# Shaping a nanobody against a C2 domain-containing protein

The target is a C2 domain-containing protein from Porphyra umbilicalis, possibly just one domain of it.

Target sequence: MVQMEGKLTAVLMSGSDLKGDDAYAIVKLGKKQVIKTNKDDSHNPEWNFTREVHIKGDYEEMTIAVYEDDDFSSDDFLGSVTIPVSRLSGGPVNGTFALQTKEGEPAGEIKAIFSFEAGEVSIFDQLKDKLHDSDSD

Starting nanobody, numbered sequentially rather than by an antibody scheme: QVQLVESGGGLVRTGGSLRLSCAASGSISRFALVKWYRQAPGLQREWIATIYQDGGTDYASSVEGRFTGSRENEETVYLYLNNLEPEDTAVYYCEVFSISDARYYWGQGTQVTVSS

The predicted pose of the binder on its target:
Amino acid sequence: MVQMEGKLTAVLMSGSDLKGDDAYAIVKLGKKQVIKTNKDDSHNPEWNFTREVHIKGDYEEMTIAVYEDDDFSSDDFLGSVTIPVSRLSGGPVNGTFALQTKEGEPAGEIKAIFSFEAGEVSIFDQLKDKLHDSDSD
Amino acid sequence: QVQLVESGGGLVRTGGSLRLSCAASGSISRFALVKWYRQAPGLQREWIATIYQDGGTDYASSVEGRFTGSRENEETVYLYLNNLEPEDTAVYYCEVFSISDARYYWGQGTQVTVSS
């Protein structure tokens, strides 16, 4: 577990060779979803999605997962990648991340940037994040 | 060494308008996020606006309805200041997150002075 208090900046630029279309990405810290992109109707989505969120908690892993939006049923899981949160302490994480299915098979890639800046986080910062997320679509 | 350059500040009367700009001076390219702050003499720096990569915006309550942010392109952002009041007198700063460098940059600031 790594104690995190600060601001996470996420840039979810694009996906490539995804197993489905109408795709969106989420970012989780542990089990907590902290970011969700818009969807894009392509196997090679271009989200160009940027958000800042204030984080205060203890985490081990950050997961990027991609889902296919389905109008009539639960969204389908297309793939994910998990990285240790400790990688954020060495500076921005910028690259292309290979996704895997639940079976460990290749599931395409995501191009993204994650940057964490330590600093005090108030309850008001976290409340503003929630209001912003509901308005950002 | 790259820097952000704010411009468009100046002296205006109450009720006047200004357009501030935030642009890179150097090889900074593509702003993922642009934030505007201001600092009046003797006060702490105050967040006032955020302009997102998709063109969406958020404002502090003190300026909402009077200030409007917009993106010119991936390297330039404007802040339109309307119906200015003497309380808006401050140095205005931009902060950006550059996709190219994956880093934050601050501008030097531009002075806005609103006279009665």
């Amino acid at each position: 577990m790594v104690q995190m208090e600060g601001k996470l900046t996420a840039v979810l630029m694009s996906g490539s060779d995804l197993k489905g279309d109408d795709a969106y990405a989420i970012v989780k810290l542990g089990k907590k979803q902290v970011i969700k992109t818009n969807k894009d109707d392509s196997h090679n989505p271009e989200w160009n999605f940027t958000r800042e969120v204030h984080i205060k908690g203890d985490y081990e892993e950050m997961t990027i997962a991609v889902y296919e939006d389905d109008d009539f049923s639960s969204d389908d899981f297309l793939g994910s990648v998990t990285i240790p949160v400790s990688r954020l302490s060495g500076g921005p994480v910028n690259g292309t991340f290979a996704l895997q299915t639940k079976e460990g098979e290749p599931a395409g890639e995501i191009k993204a940037i994650f940057s964490f800046e330590a600093g005090e986080v108030s309850i008001f910062d976290q409340l503003k994040d929630k209001l912003h997320d509901s308005d950002s679509d | 060494q790259v820097q952000l350059v704010e411009s468009g500040g100046g002296l205006v009367r109450t009720g006047g308008s200004l357009r501030l700009s935030c642009a890179a001076s150097g090889s900074i390219s593509r702003f993922a996020l642009v934030k505007w702050y201001r600092q009046a003499p003797g006060l702490q720096r105050e967040w006032i606006a955020t302009i997102y990569q998709d063109g969406g915006t958020d404002y502090a309550s003190s300026v909402e309805g009077r200030f409007t942010g917009s993106r010119e392109n991936e390297e330039t952002v404007y802040l339109y200041l309307n119906n200015l009041e003497p309380e808006d007198t401050a140095v205005y700063y931009c902060e950006v997150f550059s996709i190219s460098d994956a880093r934050y940059y601050w501008g030097q600031g531009t002075q806005v002075t609103v006279s009665s």

All structures and binding effects here are computed predictions, not experimental findings.

## CDR1 and the target's strands

Binder Arg30 grazes target Asn48, while binder Phe31 has no steady partner. Does R30T+F31P enhance affinity? No, predicted affinity is diminished, and the starting design remains the parent sequence. No reliable pose emerges to explain this, though proline may distort CDR1.

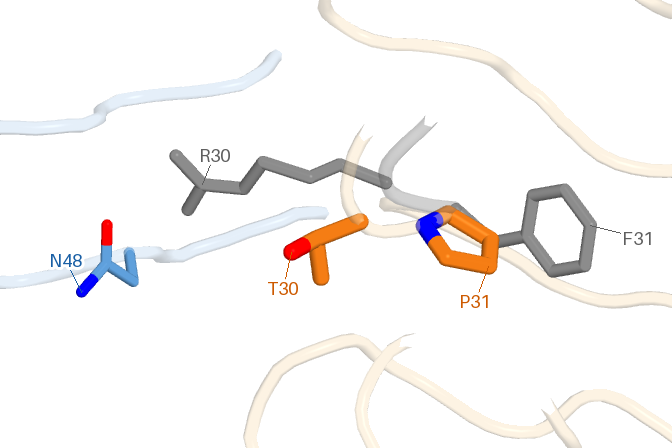
R30T+F31P near target Asn48, with old side chains gray, new ones orange and target residues blue. Dashes in these pictures mark polar contacts in a single prediction; the text goes by what most predictions agree on, which may be fewer bonds.

Binder Phe97 lies against target Thr9, Val11, Ile113 and Ser115, and binder Asp58 hydrogen-bonds to target His132. The binder's Glu95 and Ile99 make only glancing contacts. Would a colleague be justified in expecting D58Y+E95Q+F97T+I99Y to bind more poorly? Yes, predicted binding is far poorer. The pose is uncertain, but threonine probably cannot cover the ring's largely nonpolar patch.

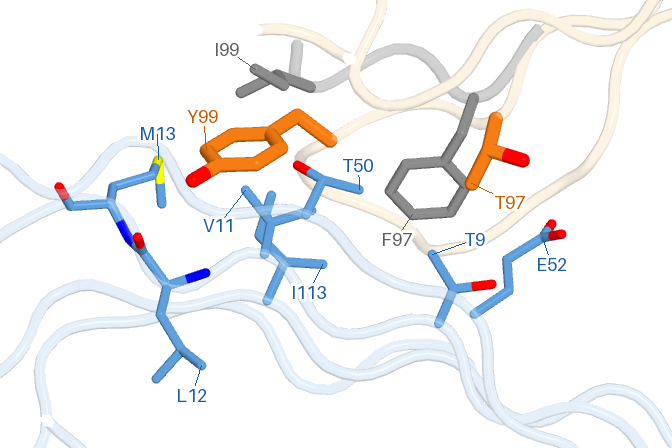
F97T+I99Y laid onto the parent's pose, near target Thr9, Val11, Met13 and Ile113.

Binder Tyr104 rests on target Lys7 and Thr9 and hydrogen-bonds to target Thr9 and Glu52. How does D58T+Y104I, which also replaces the partner of target His132, alter recognition? Predicted recognition worsens. The variant cannot be placed confidently, and lost hydrogen bonds at either position could be responsible.

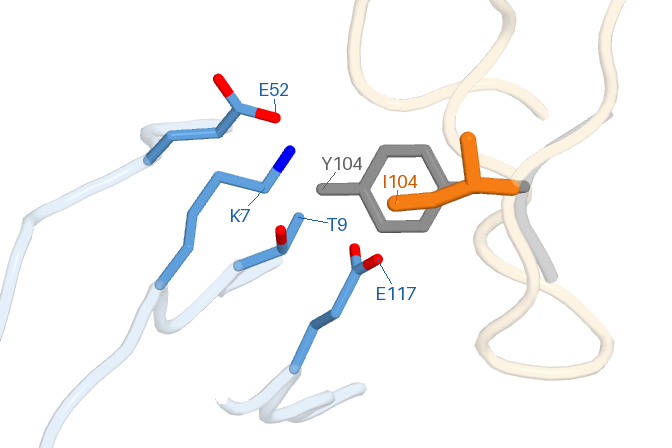
Y104I laid onto the parent's pose, beside target Lys7, Thr9, Glu52 and Glu117.

Binder Leu33 and Tyr52 lean on target Glu52 and Arg51, respectively, while binder Phe97 and Ile99 face the area around target Ile113. Does L33Y+Y52M+F97R+I99P raise affinity? No, predicted affinity falls sharply, with no dependable pose. A charge on the nonpolar patch and a proline in CDR3 are both plausible causes.

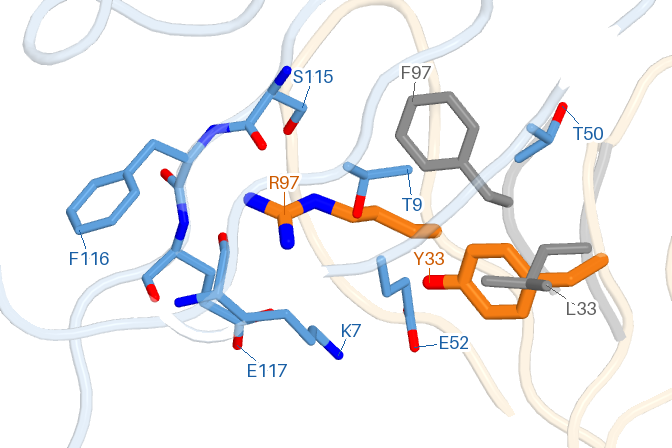
F97R+L33Y laid onto the parent's pose, near target Thr9, Thr50, Glu52 and Ser115.

## CDR2 and the neighbouring loops

Binder Gln53 touches target Asn48 and hydrogen-bonds to target Thr50. Binder Arg30 brushes the same asparagine, while binder Asp54 and Ser100 lack steady contacts. Is it true that R30T+Q53M+D54E+S100E weakens binding? No, it is predicted to bind more strongly, and it becomes the parent sequence. Met53 keeps the asparagine contact without the hydrogen bond, and Glu54 just reaches target Trp47 and Asn48; the other two new residues have no steady partners. Glutamate's extra length may help, but this round cannot apportion credit.

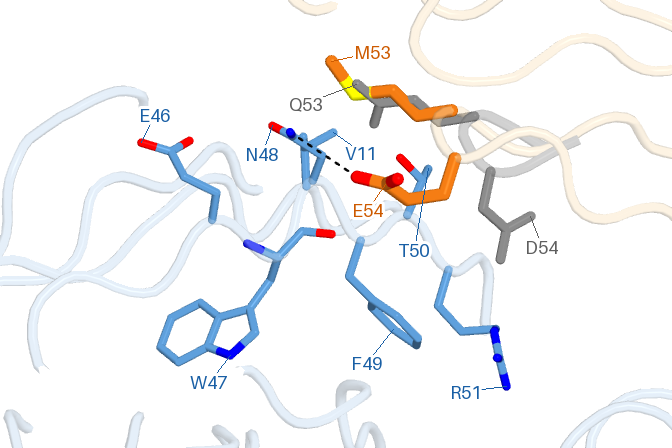
Q53M+D54E beside target Trp47, Asn48, Phe49, Thr50 and Arg51.

Neither Val34 nor Asp101 of the binder steadily touches the target. What does V34T+D101S do to recognition? Predicted recognition improves, and both changes carry forward. Neither new residue gains a partner, but binder Ile99 now settles against target Val11. The benefit may be indirect, through the way the loops sit.

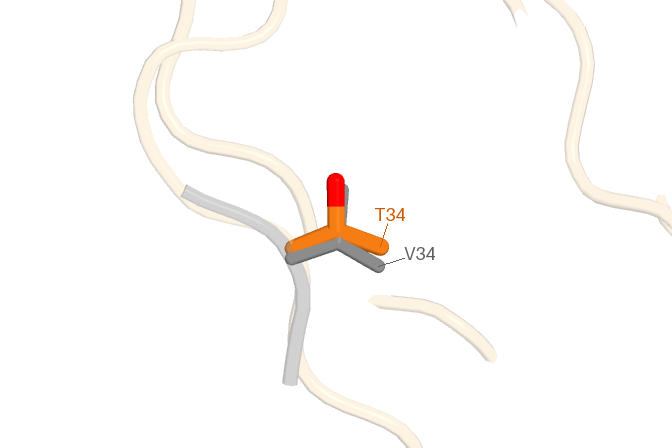
V34T, with no target residue close enough to be drawn.

In this parent sequence, binder Glu54 touches target Phe49, forms a salt bridge with Arg51 and hydrogen-bonds to the target backbone at Asn48 and Thr50. Binder Ala32 and Leu33 together contact target Val11, Thr50 and Glu52, and binder Tyr104 keeps its hydrogen bonds. Does A32W+L33N+E54L+Y104K enhance affinity? No, predicted affinity is greatly diminished. No trustworthy pose results, perhaps because four contacting residues change size or polarity at once.

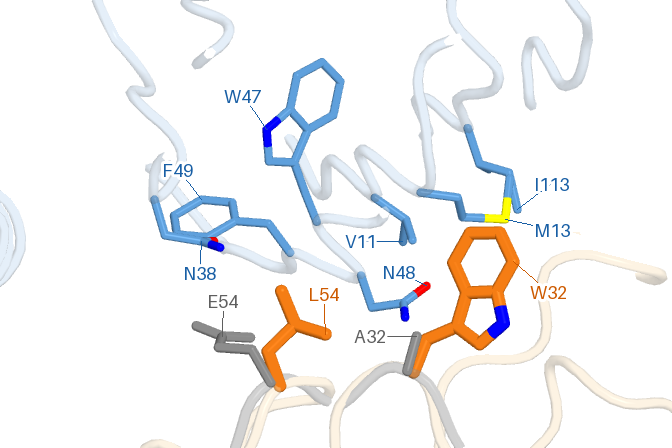
E54L+A32W laid onto the parent's pose, near target Val11, Met13, Asn48 and Phe49.

Binder Tyr52 lies against target Arg51 and His132, and binder Tyr104 against target Lys7 and Thr9. Should we expect poorer binding from Y52H+Y104Q? Yes, the prediction is far poorer. Binder His52, Met53 and Glu54 gain hydrogen bonds to target Thr50, which loses contact with binder Leu33, and Gln104 merely skims target Thr9 and Glu117. New hydrogen bonds apparently cannot make up for the two tyrosines.

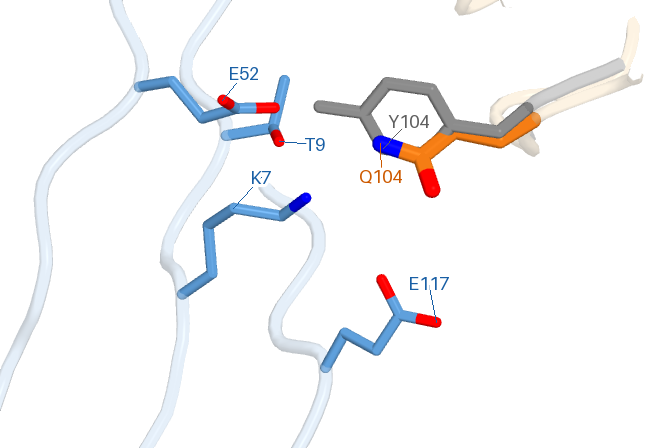
Y104Q beside target Lys7, Thr9, Glu52 and Glu117.

Binder Lys35 pairs with target Glu52, close to the like charge of target Lys7. Binder Ile99 touches target Val11, Met13 and Ile113. How does K35R+I99W affect recognition? Predicted recognition is essentially unchanged, so the parent sequence stays. Arg35 adds a salt bridge to target Glu117, and Trp99 extends to target Lys111 and Ala112. However, binder Phe97 loses target Thr9 and Ser115, among other shifts, so gains and losses may cancel.

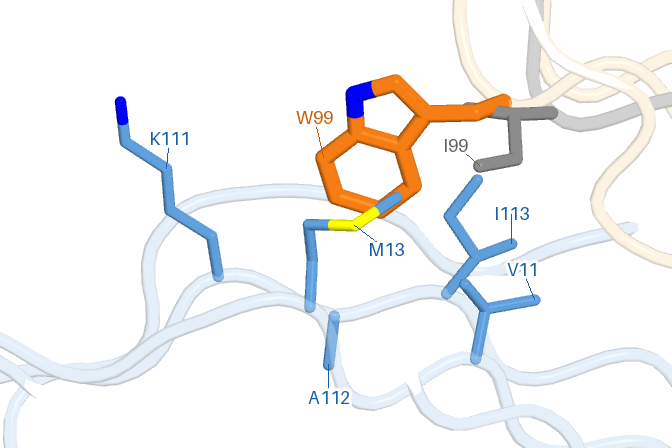
I99W beside target Val11, Met13, Lys111, Ala112 and Ile113.

Return to binder Glu54, with its backbone hydrogen bonds and its salt bridge to target Arg51. Does E54F alone increase affinity? No, predicted affinity drops. Phe54 only brushes target Trp47 and Asn48, and binder Ala32, Tyr52 and Ile99 each lose a contact. This isolated change suggests that the site suits a carboxylate, whose polar interactions a phenyl ring cannot reproduce.

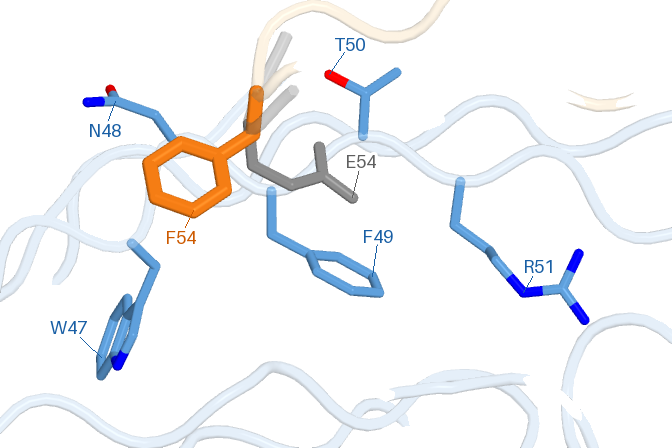
E54F beside target Trp47, Asn48, Phe49, Thr50 and Arg51.

## CDR3 along the strands

Binder Ser98 follows Phe97 but has no steady target contact. Suppose a colleague thinks S98I binds more poorly: would you agree? In fact, it is predicted to bind more strongly, and it becomes the parent sequence. The contacts do not explain why: Ile98 gains none, binder Ala32 and Ile99 lose target Val11, and binder Glu54 loses its bond to target Thr50. Isoleucine's preference for extended backbones might steady CDR3.

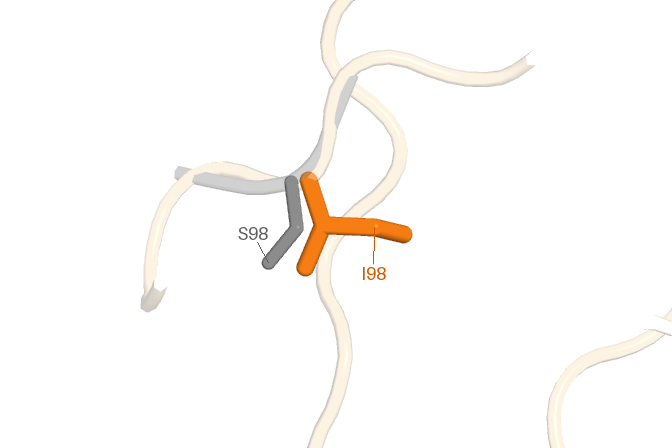
S98I, with no target residue near enough to be drawn.

Binder Leu33 touches target Thr50 and Glu52, and binder Tyr104 hydrogen-bonds to that same glutamate. How does L33R+Y104R alter recognition? It worsens in the prediction. Both arginines form salt bridges with target Glu52, and Arg104 adds another with target Glu117, while binder Tyr52 stops packing against target His132. The new charge pairs may not repay the cost of stripping water from them.

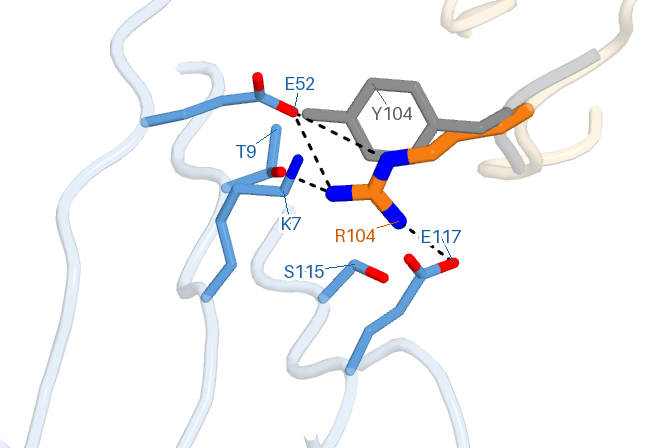
Y104R beside target Lys7, Thr9, Glu52, Ser115 and Glu117.

Binder Asp58 bonds to target His132, and binder Ile99 touches target Met13 and Ile113. The binder's Glu100 has no steady partner, while its Tyr104 bonds to target Thr9 and Glu52. Does D58E+I99V+E100Q+Y104F enhance affinity? No, predicted affinity is comparable, and the changes are not kept. Glu58 both bonds to and presses against the histidine, Val99 keeps only the isoleucine, Gln100 stays free, and Phe104 makes faint contacts without hydrogen bonds. Either the ring matters more than its hydroxyl, or another change compensates.

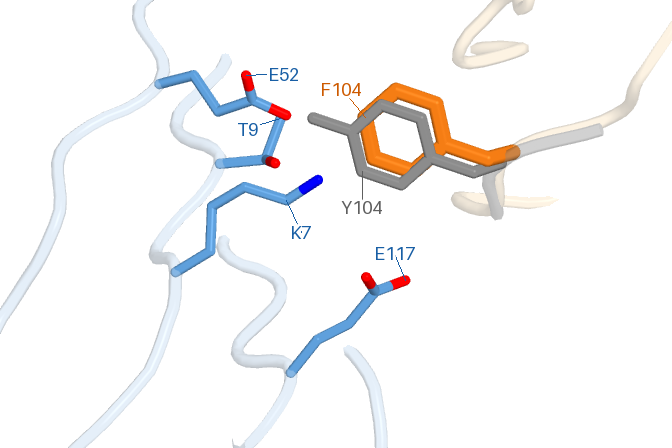
Y104F beside target Lys7, Thr9, Glu52 and Glu117.

## Around target Asn48 and Arg51

Binder Met53 rests on target Asn48, and binder Glu95 grazes target Lys7. Is it fair to suspect that M53Q+E95Y binds more poorly? Yes, predicted binding is weaker. Gln53 regains its hydrogen bond to target Thr50, but binder Ala32 loses its backbone bond there. Tyr95 only skims target Lys7 and Glu117, while binder Tyr104 loses its packing, so the added ring may disturb its neighbour. Either change could contribute.

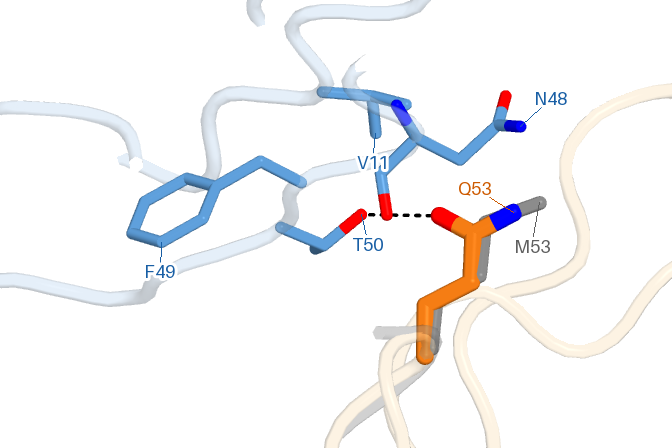
M53Q beside target Val11, Asn48, Phe49 and Thr50.

Binder Tyr52 and Glu54 both engage target Arg51, while binder Phe97 and Tyr104 cover the strands around target Thr9. What happens to recognition with Y52T+E54W+F97T+Y104K? Predicted recognition worsens greatly, and no pose is convincing. Replacing three contacting rings and a salt bridge probably removes too much of the interface.

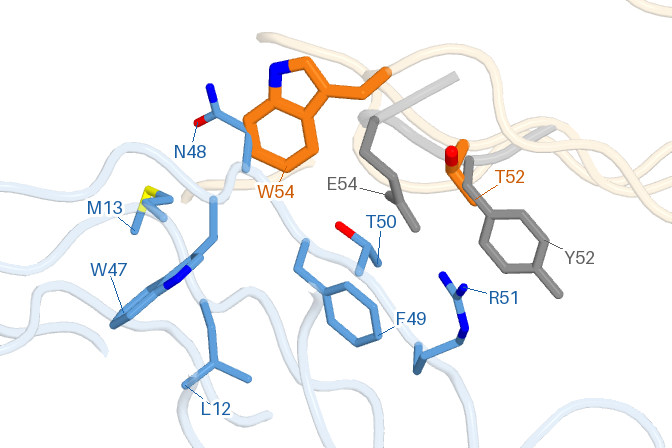
E54W+Y52T laid onto the parent's pose, near target Trp47, Asn48, Phe49 and Arg51.

Besides engaging target Arg51, binder Tyr52 bonds to target His132 and binder Glu54 touches target Phe49. Does Y52S+E54M enhance affinity? No, predicted affinity is diminished. Ser52 makes no steady contact, Met54 rests on target Asn48, and binder Asp58 loses its bond to target His132. Serine is probably too short, and methionine cannot form the salt bridge.

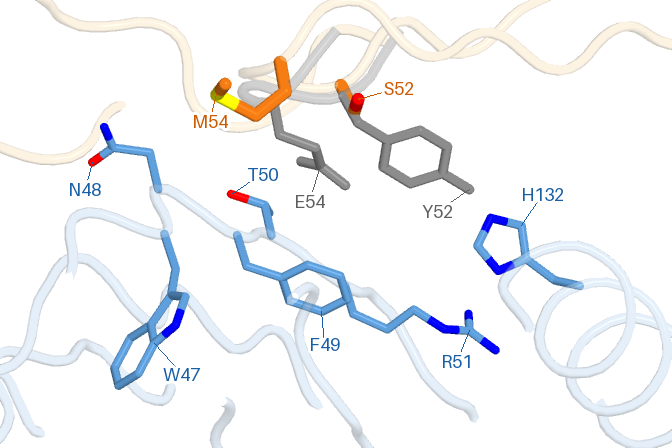
E54M+Y52S near target Asn48, Phe49, Arg51 and His132.

## The whole interface

The best design comes from the S98I round and carries R30T+V34T+Q53M+D54E+S98I+S100E+D101S. It is predicted to bind far better than the start, with moderate confidence in the modelled interface.

Final sequence: QVQLVESGGGLVRTGGSLRLSCAASGSISTFALTKWYRQAPGLQREWIATIYMEGGTDYASSVEGRFTGSRENEETVYLYLNNLEPEDTAVYYCEVFIIESARYYWGQGTQVTVSS

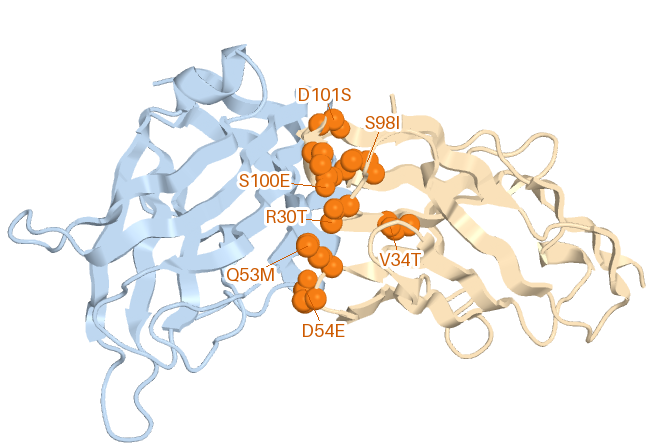
The final complex, with the target pale blue, the binder pale orange and side chains that differ from the start as orange spheres.

What does this target want? The predictions favor aromatic binder residues across its surface: Phe97 on the patch around target Val11 and Ile113, Tyr104 by target Lys7 and Thr9, and Tyr52 against target Arg51 and His132. Phenylalanine may also serve at binder position 104. They favor an acid at binder position 54 facing target Arg51, while binder Lys35 pairs with target Glu52 and an acid at binder position 58 bonds to target His132. The binder's nonpolar Leu33, Met53 and Ile99 add packing, and its Ile98 and the Thr34 and Ser101 pair appear to help without steady contact.

The predictions disfavor a hydrophobic replacement for binder Glu54, as well as combinations that trade the contacting rings for small or charged side chains, even when new hydrogen bonds or salt bridges form.